Nanobody recognition of a DUF1488 family protein

The target is a DUF1488 family protein from Burkholderiaceae, or possibly one domain of it.

Target sequence: MSSHSLIWAAVPHNSDGVVFQIRIVHGLQRFHVSRRALEDAFDLEPRASDAKQLQHFYSHLTRILARAGEKRSICGSDTVPLQAADFTSTSRESFTSSRHAMA

Starting nanobody: QLQLVESGGGLVQAGGSLRLSCTASGFMASMGWFRQGPGKEREFVASINSFDGSTYYADSVKGRFTISRDNAKNTLYLQMNSLKSEDTAVYYCAAGQNPRMTRASTAHYWGKGTRVTVSS

The two are predicted to dock like this:
Amino acid sequence: MSSHSLIWAAVPHNSDGVVFQIRIVHGLQRFHVSRRALEDAFDLEPRASDAKQLQHFYSHLTRILARAGEKRSICGSDTVPLQAADFTSTSRESFTSSRHAMA
Amino acid sequence: QLQLVESGGGLVQAGGSLRLSCTASGFMASMGWFRQGPGKEREFVASINSFDGSTYYADSVKGRFTISRDNAKNTLYLQMNSLKSEDTAVYYCAAGQNPRMTRASTAHYWGKGTRVTVSS
């Protein structure tokens, strides 16, 4: 059972998603959930503002932190990317992707 | 790490004006200014909610100071007018994940500070 707490989150200068840092068992780990991941896996509207991206990140924080904790990389200062595929489960992403096409 | 870099401090006569700037390497839920005068605790000055633009001010600066943000430059400003000797302090830019950051305990990141000296 992983226990992760968010240290900080920010939208970078290029407006590509959210960079954030969590506390993990063996230290701190930085992550980047891309704008594309927020759009494809969490239904963020296209061309969302920085404020909107950050709001959306917080609205889905529990799921994002859970997956980030599972995808931790080697110890160090690397930023681990989170892409849409990282939030796809066989059951969840399949249902969501199919419904997207009905719009 | 979020980086916060202040500038614009200096020596100014009482009754004068000064504008502080803080450049941030990212966008957080709240940004603001705190200050620490000689022999005093760090105190809240002003902050802005990044989501809806709401602003908050300490009573001692209300009506004299204005906080604002340029989202395109990711830069926070503090316009300080009608300066008084009691405004002399090191001013710190701060950022936090609580949209209403009015106490130092709710700030997660701090700049190194910029000194403002108000002479009479």

The site combines a strand and its flanking loops (target L6 to V11, and H13), R30 from another strand, and a helical face (D50, A51, L54, Q55 and Y58). Both chains are numbered sequentially, without an antibody scheme.

No binder here has been made or tested; all structures and outcomes are computed. Each trial makes two swaps in the template, the best binder so far.

Trial 1. G26W+F27K adds an indole and replaces a phenyl ring with a charged chain. The starting binder has no reliable pose, so the old residues' contacts are unknown. The pair is predicted to weaken the interaction and is dropped. The variant cannot be placed either, leaving the cause open.

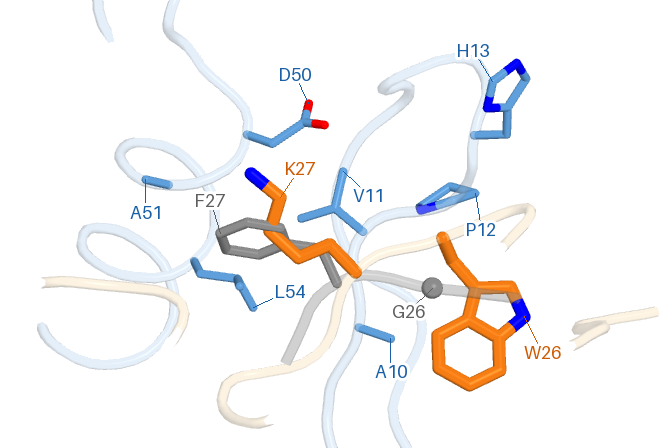
G26W+F27K is shown with target A10 to H13, D50, A51 and L54, with old side chains gray, new ones orange and target residues blue. Here and below, any dashes link polar atoms that lie close in one sampled model; the text counts only contacts that most of the models share.

Trial 2. A29S+F51Y adds a hydroxyl to each of two residues whose partners are likewise unknown. Relative to the template, it is expected to bind worse, and the starting sequence stays. There is still no dependable pose to explain the difference.

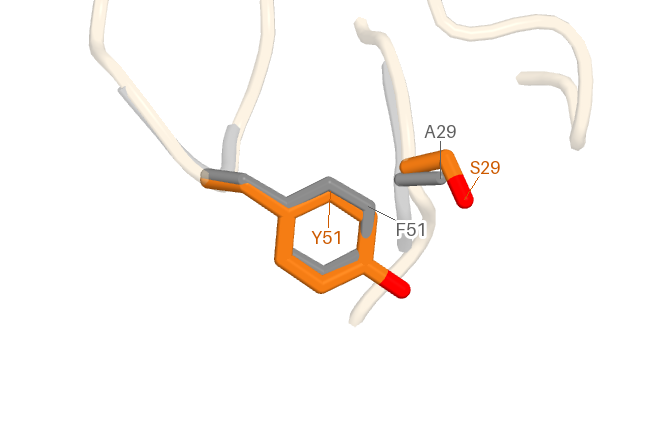
A29S+F51Y is shown with the old binder laid onto the new pose and no target residue near enough to draw.

Trial 3. S50N+N98P replaces two small polar residues, neither with assignable contacts. It counts as a predicted gain and becomes the template. A definite pose emerges, with binder P98 against target Y58 and binder N50 making no lasting contact. Proline stacks well on aromatic rings and restricts loop motion, so it is the likelier contributor, though the swaps are not tested separately.

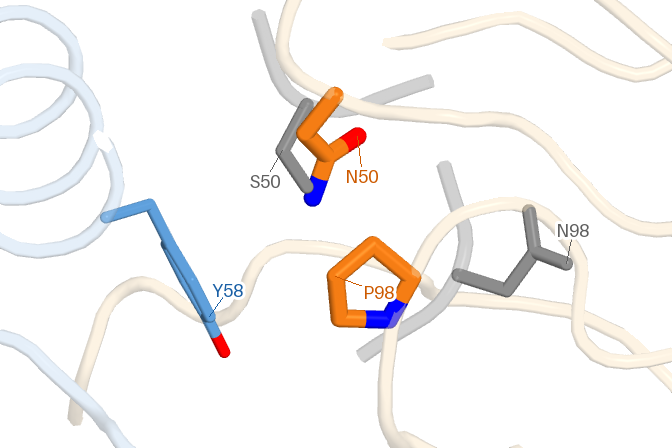
S50N+N98P is shown with target Y58.

Trial 4. F51L+Q97H changes a phenylalanine lying against target L54, Q55 and Y58, and a glutamine touching target L6. Modelled binding rises sharply, and both swaps are kept. Binder L51 fits against target A51, L54 and Q55, with a backbone hydrogen bond to Q55. Binder H97 touches target L6 and Y58, hydrogen bonding to the former's backbone and the latter's side chain, while binder Q1 gains a bond to target R30. Histidine plausibly bridges the two halves of the site, and leucine may fit the helix better.

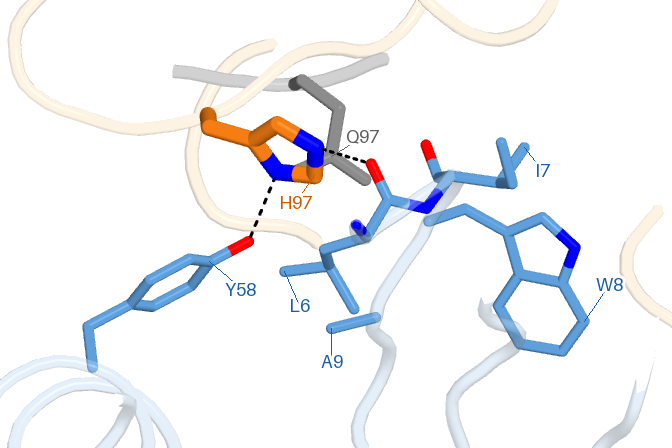
Q97H is shown with target L6 to A9 and Y58.

Trial 5. F27Y+H97V alters that histidine, with its bonds to target L6 and Y58, and binder F27, which pairs backbones with target V11 and nestles among V11, D50, A51 and L54. The prediction is a far worse binder, so the template stands. The pose becomes uncertain. Valine cannot make histidine's side-chain hydrogen bonds, and tyrosine's hydroxyl may be hard to bury; either could be responsible.

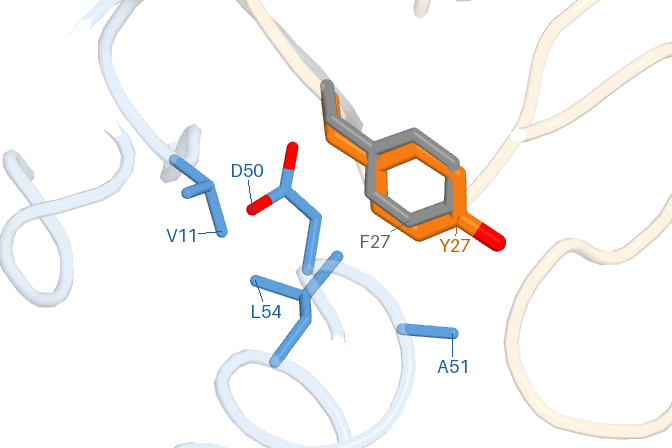
F27Y is shown with target V11, D50, A51 and L54.

Trial 6. G26F+Y109W enlarges a glycine that grazes target A10 and V11 and a tyrosine resting on target W8. The computed interaction weakens, and the pair is discarded. Binder F26 meets target A10, binder W109 covers target W8 and R30, and binder M28 and H108 gain strand contacts. However, the binder loses Q1's bond to target R30, H97's bond to target L6 and A29's contact with target Y58. The added bulk may shift the binder at the expense of existing contacts.

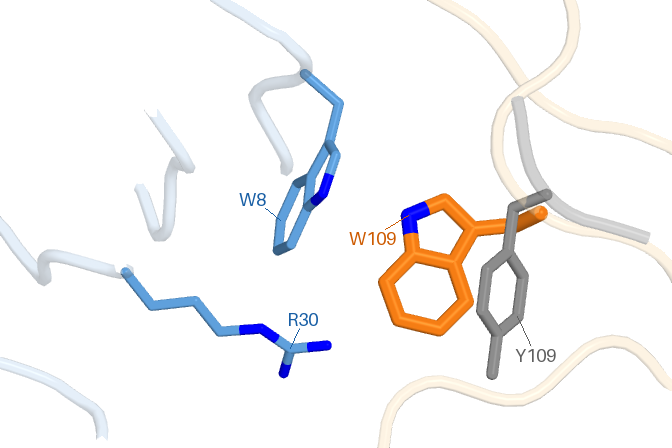
Y109W is shown with target W8 and R30, the old binder laid onto the new pose.

Trial 7. M28V+Y109K replaces residues touching target A10 and W8, respectively. It is predicted to bind about as well as the template, which is retained. Both new side chains keep the same partners, suggesting that these contacts tolerate some variety in chemistry.

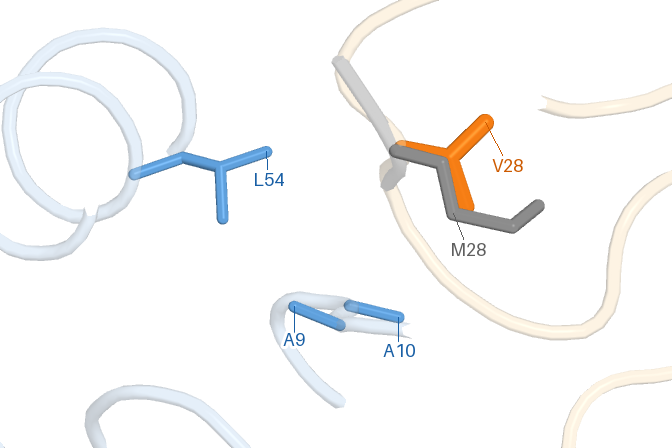
M28V is shown with target A9, A10 and L54.

Trial 8. M101L+H108Y changes a methionine with no persistent contact and a histidine that only brushes target L6 and I7. This is a predicted improvement and is carried forward. Binder L101 remains unengaged, whereas binder Y108 lies against target I7 and W8 and hydrogen bonds to the A9 backbone. Tyrosine's longer reach probably helps, apparently outweighing the binder's loss of Q1's bond to target R30, L51's bond to target Q55 and M28's packing against target A10.

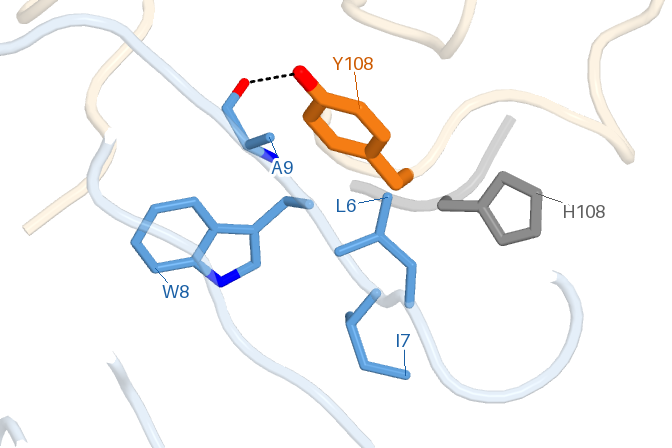
H108Y is shown with target L6 to A9.

Trial 9. A29K+P98K puts lysines in place of two compact residues that both touch target Y58. Modelled binding drops steeply, and neither is kept. Binder K29 still reaches target Y58, but binder K98 has no steady partner. Despite new contacts elsewhere, binder H97 and Y108 lose their bonds to target Y58 and A9, and binder L2 leaves target W8. Long, charged chains seem to disturb the close fit around the target tyrosine.

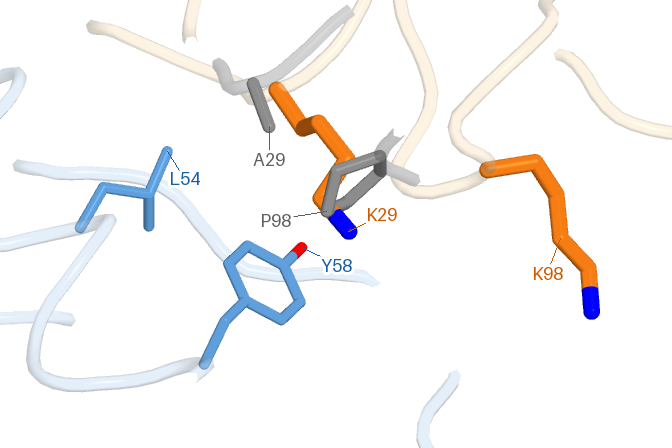
A29K+P98K is shown with target L54 and Y58.

Trial 10. F27I+Y108I removes two rings, one lodged between target V11 and the helix, the other along target I7 to A9. The expected result is much poorer binding, and the template stays. No trustworthy pose remains. Isoleucine, shorter and branched near the backbone, probably cannot replace one or both flat surfaces.

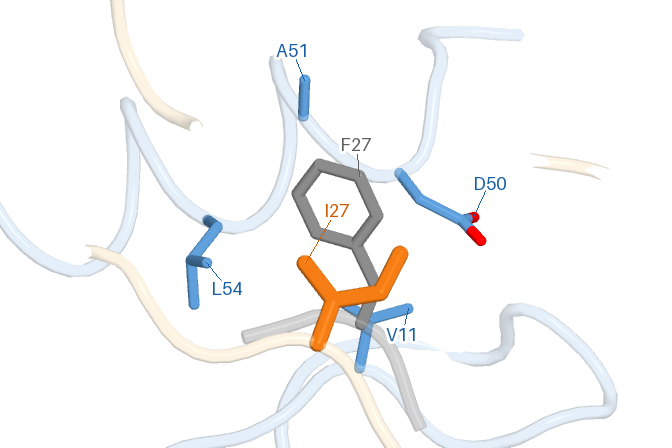
F27I is shown with target V11, D50, A51 and L54.

Trial 11. A29L+P98L turns the two compact residues beside target Y58 into leucines. The pair greatly weakens the predicted interaction and is rejected. The binder can no longer be placed reliably. Since uncharged replacements also fare badly, excess size or the loss of proline's rigidity is a likelier explanation than charge alone.

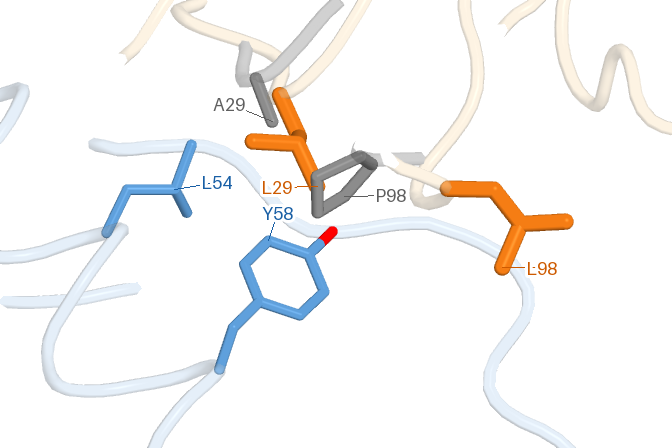
A29L+P98L is shown with target L54 and Y58.

Trial 12. L51I+Y108R changes the leucine on target A51 and L54 and the tyrosine on target I7 to A9. Relative to the template, it is predicted to bind far worse and is set aside. Binder I51 trades target A51 for Q55. Binder R108 turns to target H4 and bonds to the backbones of S3, H4 and L6. Although binder M28 and Y109 gain contacts, binder F27 stops packing against target V11 and binder H97 loses a bond to the target I7 backbone. Polar bonds near the chain's end appear a poor substitute for packing along the strand.

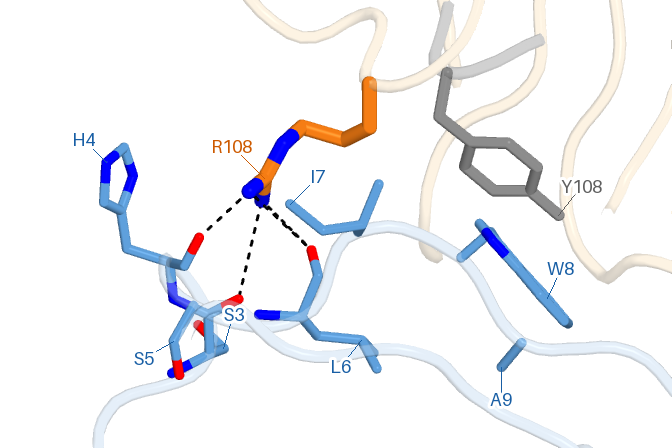
Y108R is shown with target S3 to A9.

Trial 13. F27I+L51V shrinks both residues that share target A51 and L54, the first of which also meets target V11 and D50. It rates as a heavy loss in predicted binding and is not adopted. The pose is unresolved, but the shorter chains may leave the helix poorly covered despite being hydrophobic.

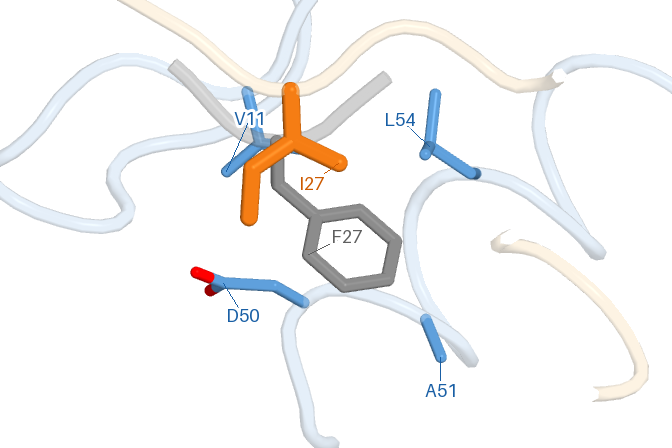
F27I is shown beside target V11, D50, A51 and L54.

Trial 14. F27H+L51N makes the same two partners of target A51 and L54 polar, roughly preserving their shapes. Computed binding falls a long way, so the template holds. No contacts can be assigned with confidence. Burying polar groups against this nonpolar patch probably costs hydration without repaying it.

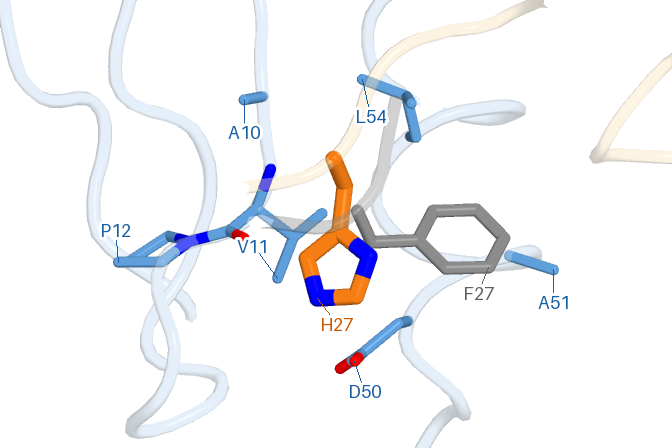
F27H is shown with target A10 to P12, D50, A51 and L54, the variant laid onto the template's pose.

Trial 15. L51R+Y108F puts a charge where leucine meets target A51 and L54, and removes the hydroxyl that bonds to target A9. The forecast is a much weaker binder, which is discarded. Its placement is uncertain. Both the lost bond and arginine's mismatch with a nonpolar surface are plausible causes.

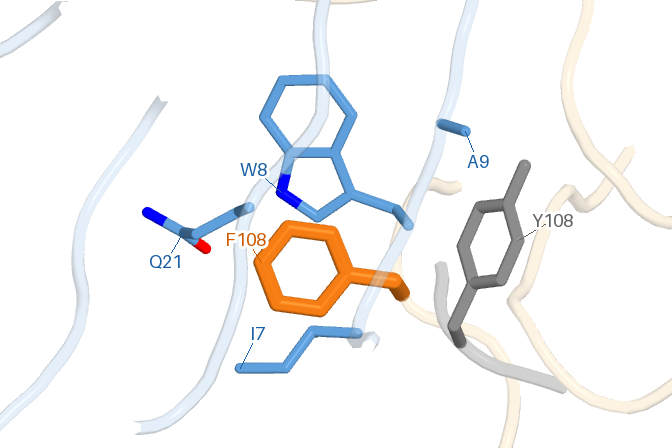
Y108F is shown with target I7, W8, A9 and Q21.

Trial 16. F27K+M28I replaces the ring among target V11, D50, A51 and L54, and a methionine that skims target A9, A10 and L54. The modelled interaction weakens greatly, and the template is unchanged. Binder I28 makes the same glancing contacts. Binder K27 keeps the backbone pairing with target V11 and forms a salt bridge with D50, but leaves A51 and L54. The ion pair apparently cannot repay the lost hydrophobic packing.

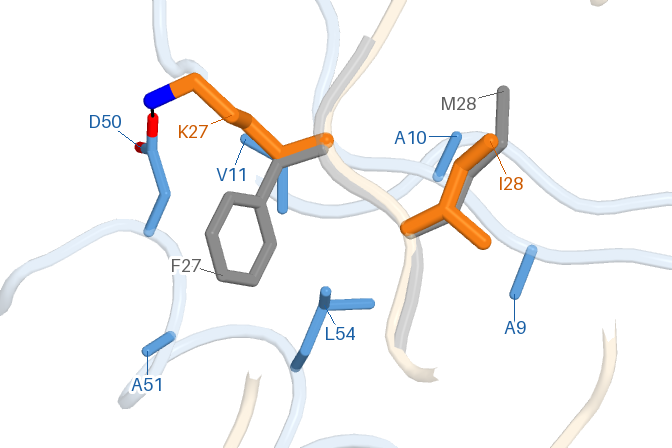
F27K+M28I is shown with target A9 to V11, D50, A51 and L54.

Trial 17. L51H+Y108L exchanges the leucine on target A51 and L54 for a polar ring, and the tyrosine on target I7 to A9 for an aliphatic chain. It amounts to a large predicted loss and is dropped. No clear pose survives. Histidine may suit the helix poorly, and leucine cannot supply tyrosine's hydrogen bond.

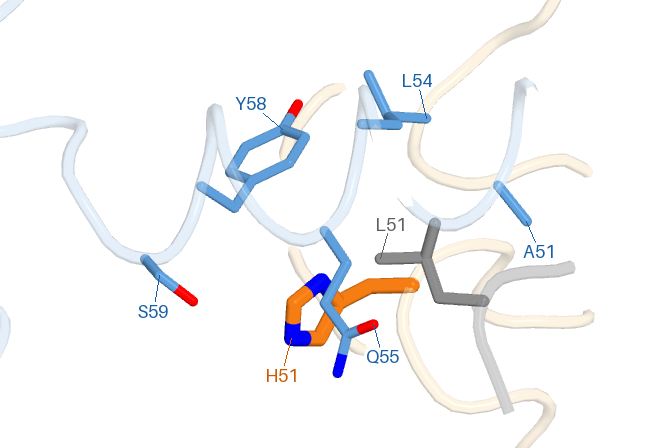
L51H is shown with target A51, L54, Q55, Y58 and S59.

The best design is the template from trial 8, S50N+F51L+Q97H+N98P+M101L+H108Y. It has a confidently modelled interface and is predicted to bind far better than the start.

Final sequence: QLQLVESGGGLVQAGGSLRLSCTASGFMASMGWFRQGPGKEREFVASINNLDGSTYYADSVKGRFTISRDNAKNTLYLQMNSLKSEDTAVYYCAAGHPPRLTRASTAYYWGKGTRVTVSS

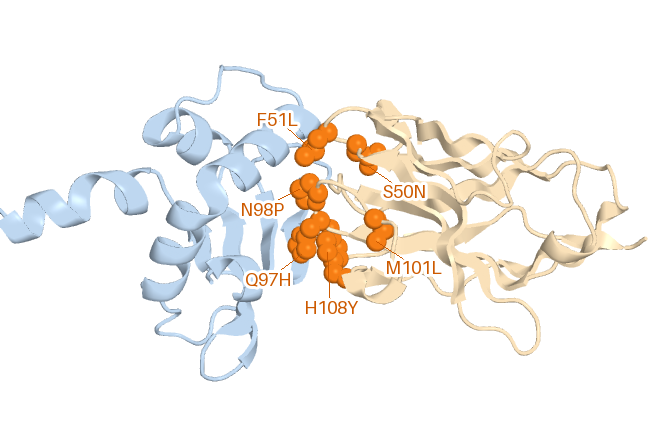
The final complex is shown with the target pale blue, the binder pale orange and side chains that differ from the start as orange spheres.

The predictions favor a binder that holds strand and helix together. On the helix side, they favor binder F27 and L51 covering target A51 and L54, with F27 also pairing backbones with target V11. Around target Y58, they favor compact binder A29 and P98, plus H97 to link that tyrosine to the strand by hydrogen bonds. Along the strand, they favor binder Y108, whose ring meets target I7 and W8 and whose hydroxyl reaches A9; binder L2 also rests on target W8.

Binder positions 28 and 109 appear more tolerant, and 50 and 101 make no steady contact. The predictions discourage polar, charged or beta-branched side chains at binder 27 and 51, long ones at 29 and 98, added bulk at 26 and 109 together, and replacement of H97 or Y108. Because every swap comes with a partner, each single-position preference remains an inference.